Q: What is the target?

A: It is uL23, a protein of the large ribosomal subunit, from Burkholderia cenocepacia.

Q: These are the starting sequences.

Target: MSEIRKNDHRLMQVLLAPVISEKATLVADKNEQVVFEVAPDATKQEVKAAVELLFKVEVDSVNVLVQKGKQKRFGRSMGRRKDVKKAYVCLKPGQEINFEAEAK

Minibinder: FEELYALIREAQTYLIWIIIKVVRYPDDEDLRRRFRRFRREYERLKREFRRIRRMPESEESRRLRRRLRRELRRLIREMKRVRAEVLAMEAAHQ

Where do they meet?

A: The binder's first two helices lie against a hydrophobic patch that includes target P18, I20, F36, F55, I97 and F99, with acidic residues at its rim. All structures and outcomes here are computed predictions, not laboratory measurements. Each step is compared with the parent, the best design up to that point.

Q: What does E43Y, in binder helix 2, do?

A: Predicted binding is improved. The glutamate only grazes target F99, whereas tyrosine lies against F99 and E100 and hydrogen-bonds to the F99 backbone. A ring with a hydroxyl plausibly suits this mix of nonpolar surface and exposed backbone. Binder Y5 and R9 also pick up target D29 and A28, respectively. This design becomes the parent.

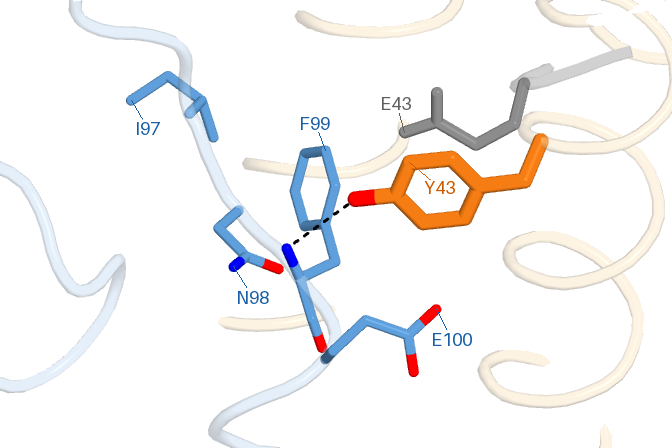
E43Y beside target I97 to E100, with the old side chain gray, the new one orange and target residues blue. Each close-up shows one of several predicted models, with close polar atoms joined by dashes; a bond that most other predictions lack is treated as absent in the text.

Q: And L15D, in helix 1?

A: Predicted affinity falls sharply, and the swap is dropped. Leucine rests on target F99; with aspartate, no reliable binding arrangement emerges. Burying a charge against an aromatic ring is probably too costly.

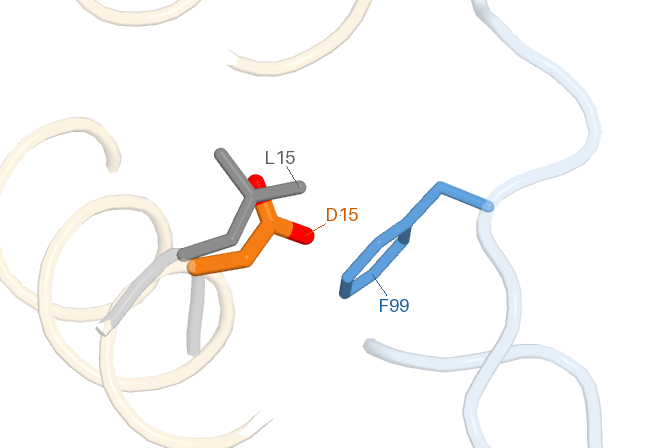
L15D with target F99.

Q: What about I16M/R24H, both in helix 1?

A: The pair brings a predicted gain and is kept. Methionine retains isoleucine's contacts with target F55, I97 and F99, trading P18 and F36 for V34. Arginine merely brushes the target, but histidine hydrogen-bonds to the backbone of target M12 and L15 and touches Q13. Binder I20 also reaches target F55. Methionine's flexibility and histidine's polar ring could each help, so neither gets sole credit.

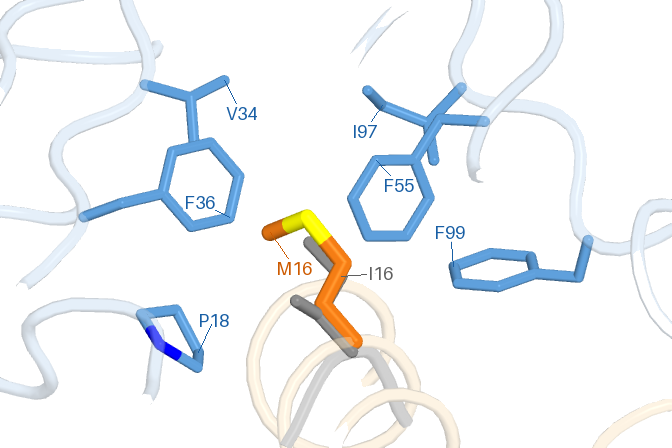
I16M among target P18, V34, F36, F55, I97 and F99.

Q: How does R50K, in helix 2, fare?

A: Predicted binding is essentially unchanged, so the parent stays. Arginine forms a salt bridge with target E96, while lysine finds no lasting partner. That bridge appears dispensable.

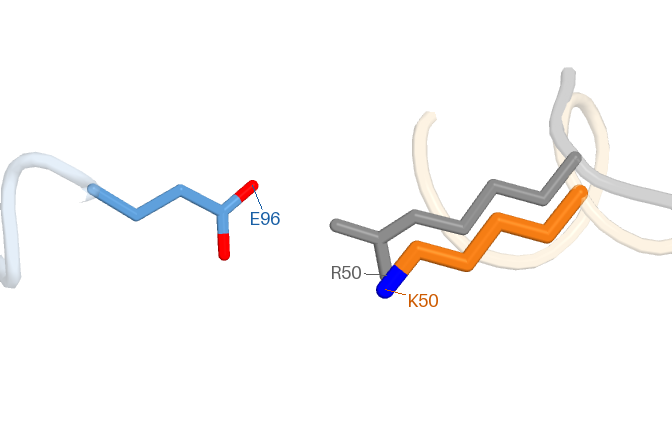
R50K with target E96.

Q: And F35S, in the same helix?

A: Predicted affinity decreases, and serine is not kept. Phenylalanine leans on target F99 and E102; serine loses both, and binder I19 slips off target F55. The ring likely covers the patch's edge and steadies nearby packing.

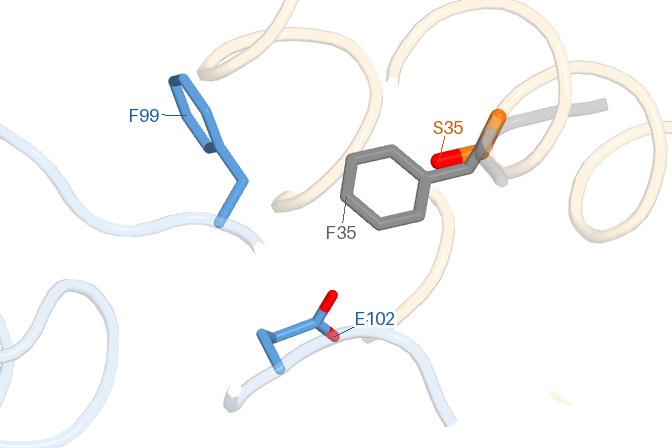
F35S with target F99 and E102.

Q: What happens with L15T?

A: There is no clear change in predicted affinity, and leucine stays. Threonine still touches target F99, although binder F35 loses that contact. Unlike aspartate, it is uncharged and carries a methyl group, which may be enough here.

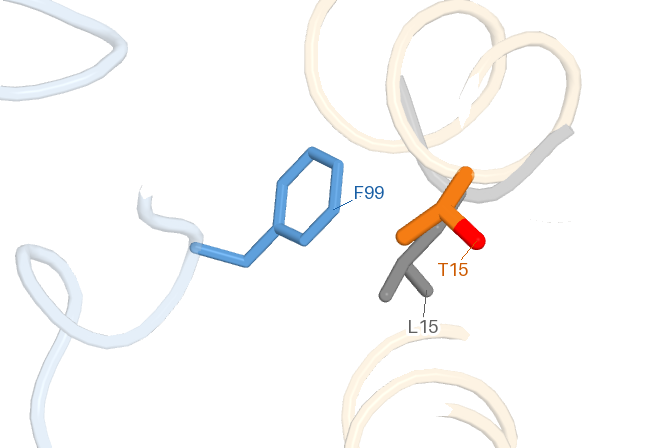
L15T with target F99.

Q: What of M16F/R36E, spanning helices 1 and 2?

A: This is a large predicted loss, and both swaps are discarded. In the parent, methionine nestles among target V34, F55, I97 and F99, and arginine skims E102 and A103. The variant has no dependable modelled placement. A rigid ring may crowd the pocket, or glutamate may be repelled by target E102.

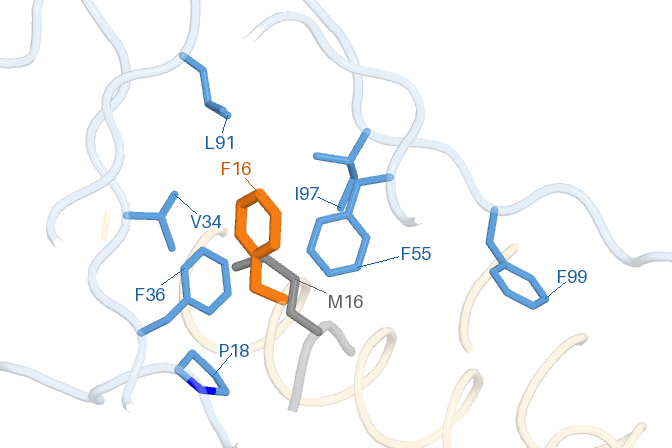
M16F among target P18, V34, F36, F55, I97 and F99.

Q: And M16F/R36Y?

A: Predicted binding is greatly reduced, again with no trustworthy arrangement, so the parent stands. Tyrosine is neutral, so repulsion by an added acid cannot explain both results. Crowding by binder F16 is the likelier cause, though both variants also remove binder R36.

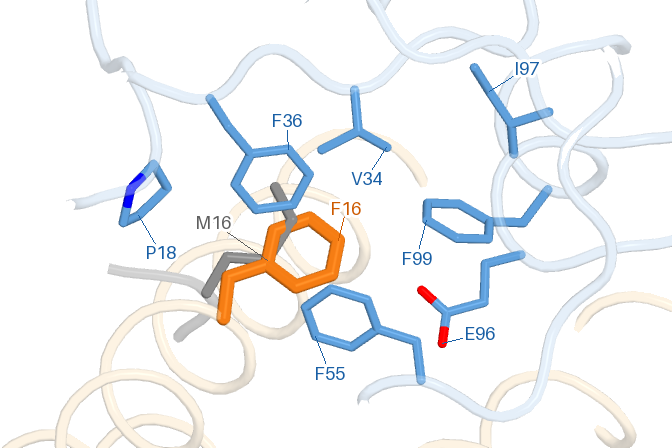
M16F with target P18, V34, F36, F55, E96, I97 and F99.

Q: What does H24F do?

A: Predicted affinity falls, and histidine is retained. Phenylalanine touches target M12 but cannot make histidine's hydrogen bonds to the M12 and L15 backbone. Binder I20 and F35 also lose contacts, while binder R9 regains target A28. This exposed backbone seems to want a polar partner.

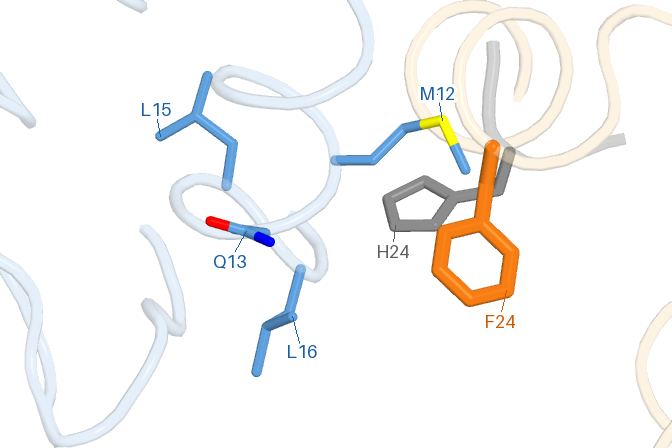
H24F beside target M12, Q13, L15 and L16.

Q: How about R32Y, in helix 2?

A: Predicted binding stays about level, and the swap is set aside. Arginine hardly reaches target E102, whereas tyrosine lies against it and donates a hydrogen bond. At an exposed rim, that bond may be worth little more than the ones to water it replaces.

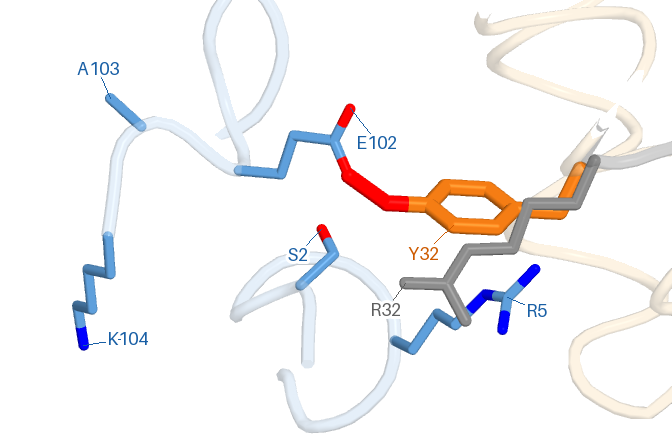
R32Y near target S2, R5, E102, A103 and K104.

Q: And E10L, in helix 1?

A: Predicted affinity rises, giving a new parent. Glutamate has no stable contact, while leucine settles against target E22. It probably covers that side chain's nonpolar stem, and it removes a negative charge near an acidic residue.

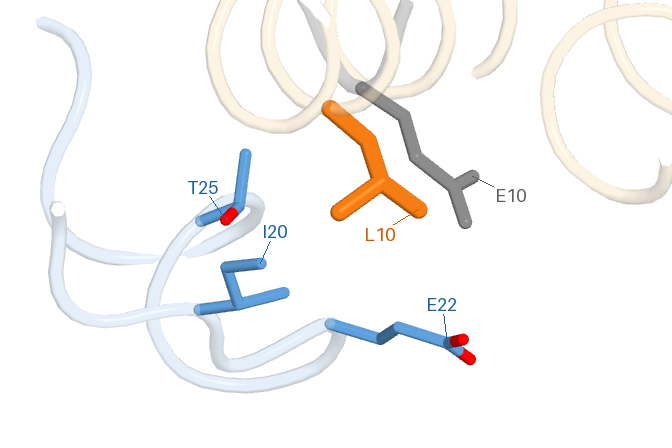
E10L with target I20, E22 and T25.

Q: What about R9K, next door?

A: Predicted binding is about the same, so arginine remains. Either side chain touches target D29 and forms a salt bridge with it, suggesting that either positive charge serves. A new hydrogen bond from binder Y5 to target D29 brings no evident benefit.

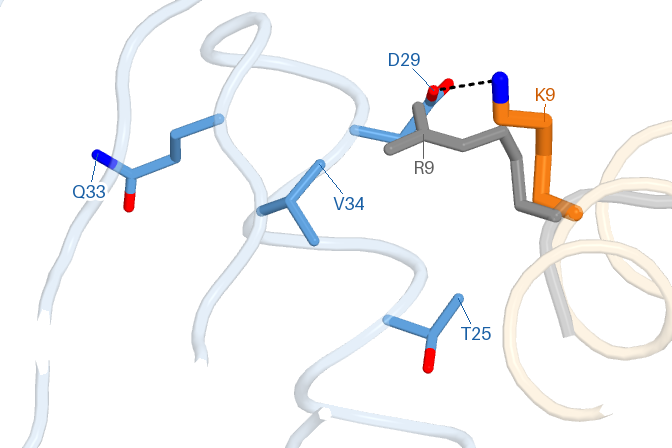
R9K with target T25, D29, Q33 and V34.

Q: How does L15A/R36S fare?

A: The result is a predicted loss, and neither swap is carried forward. Alanine still meets target F99 but offers less surface than leucine or threonine. Serine gives up arginine's faint contact with target E102, along with its charge. Either change could be responsible.

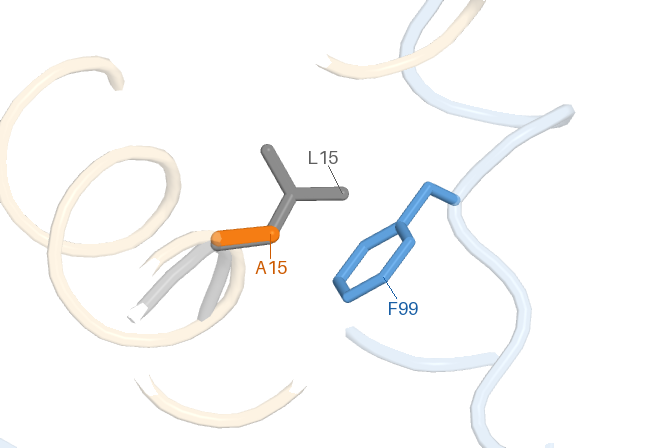
L15A with target F99.

Q: And E2P, at the start of helix 1?

A: Predicted affinity increases, and proline joins the parent. Glutamate makes no steady contact, proline only grazes target T25, and binder R9 loses its packing against target D29, so the contacts do not explain this. Proline is often comfortable in a helix's first turn and may steady it.

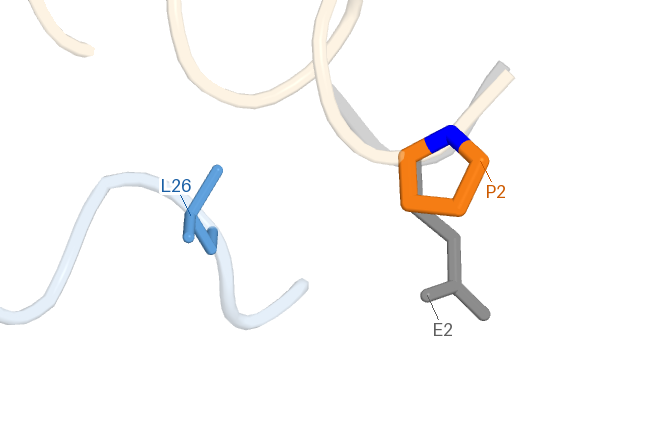
E2P near target L26.

Q: What does K80L do, in helix 3?

A: Predicted binding is reduced, so lysine stays. Its salt bridge with target E22 disappears, and leucine makes no replacement contact. This charge pair seems to matter more than the one from binder R50 to target E96.

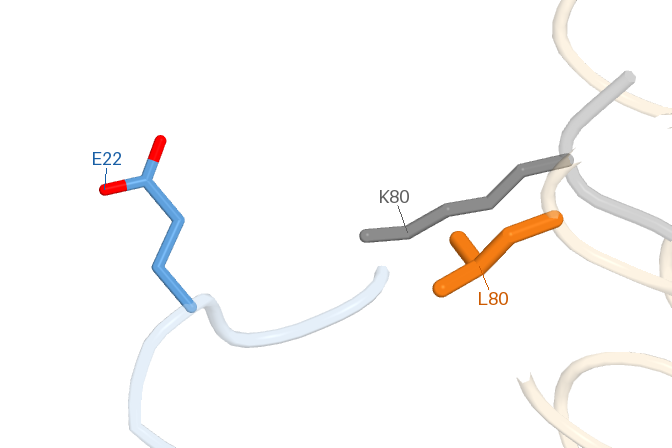
K80L with target E22.

Q: And E3Y/I19A, in helix 1?

A: Predicted affinity holds roughly steady, and the parent is retained. Tyrosine reaches target L26, where glutamate had no partner. Alanine gives up isoleucine's packing with target L54, F55, F99 and E102, just brushing the phenylalanines. The effects may cancel, or both may be small.

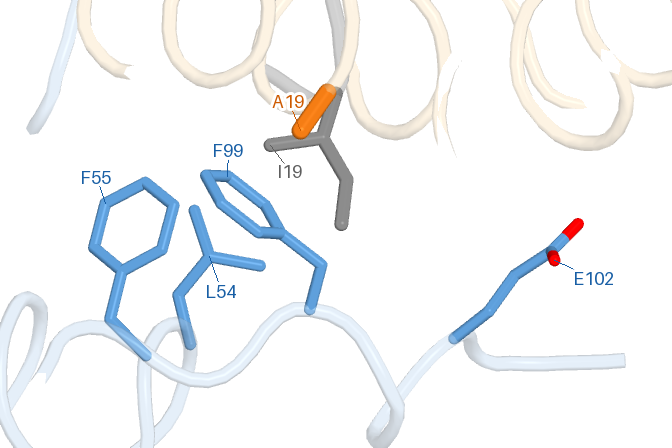
I19A with target L54, F55, F99 and E102.

Q: Which design is best overall?

A: The one carrying E2P/E10L/I16M/R24H/E43Y, with a large predicted gain over the start and a confidently modelled interface.

Its sequence is: FPELYALIRLAQTYLMWIIIKVVHYPDDEDLRRRFRRFRREYYRLKREFRRIRRMPESEESRRLRRRLRRELRRLIREMKRVRAEVLAMEAAHQ

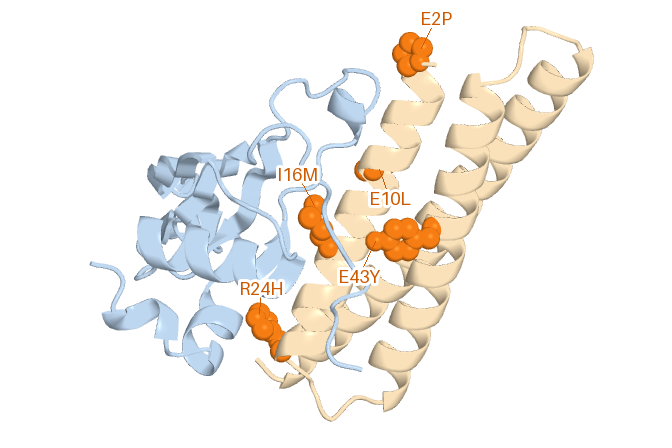
The final complex, with the target pale blue, the binder pale orange and side chains that differ from the start as orange spheres.

Q: What does this target want from a binder?

A: The predictions favor a nonpolar center. Binder M16 and I20 fill the patch around target F36 and F55, with T13 and W17 on target P18 and I20. Binder L15, F35 and Y43 surround target F99, whose backbone takes hydrogen bonds from binder R39 and Y43. Position 15 accepts leucine or threonine, 35 favors phenylalanine over serine, and 43 suits tyrosine.

At the edges, they favor binder H24 against exposed target backbone, binder L10 and K80 beside target E22, and proline at binder position 2. Arginine and lysine serve equally at binder positions 9 and 50.

They argue against aspartate at binder position 15, phenylalanine at 24 and probably at 16, and losing the ring at 35 or the lysine at 80.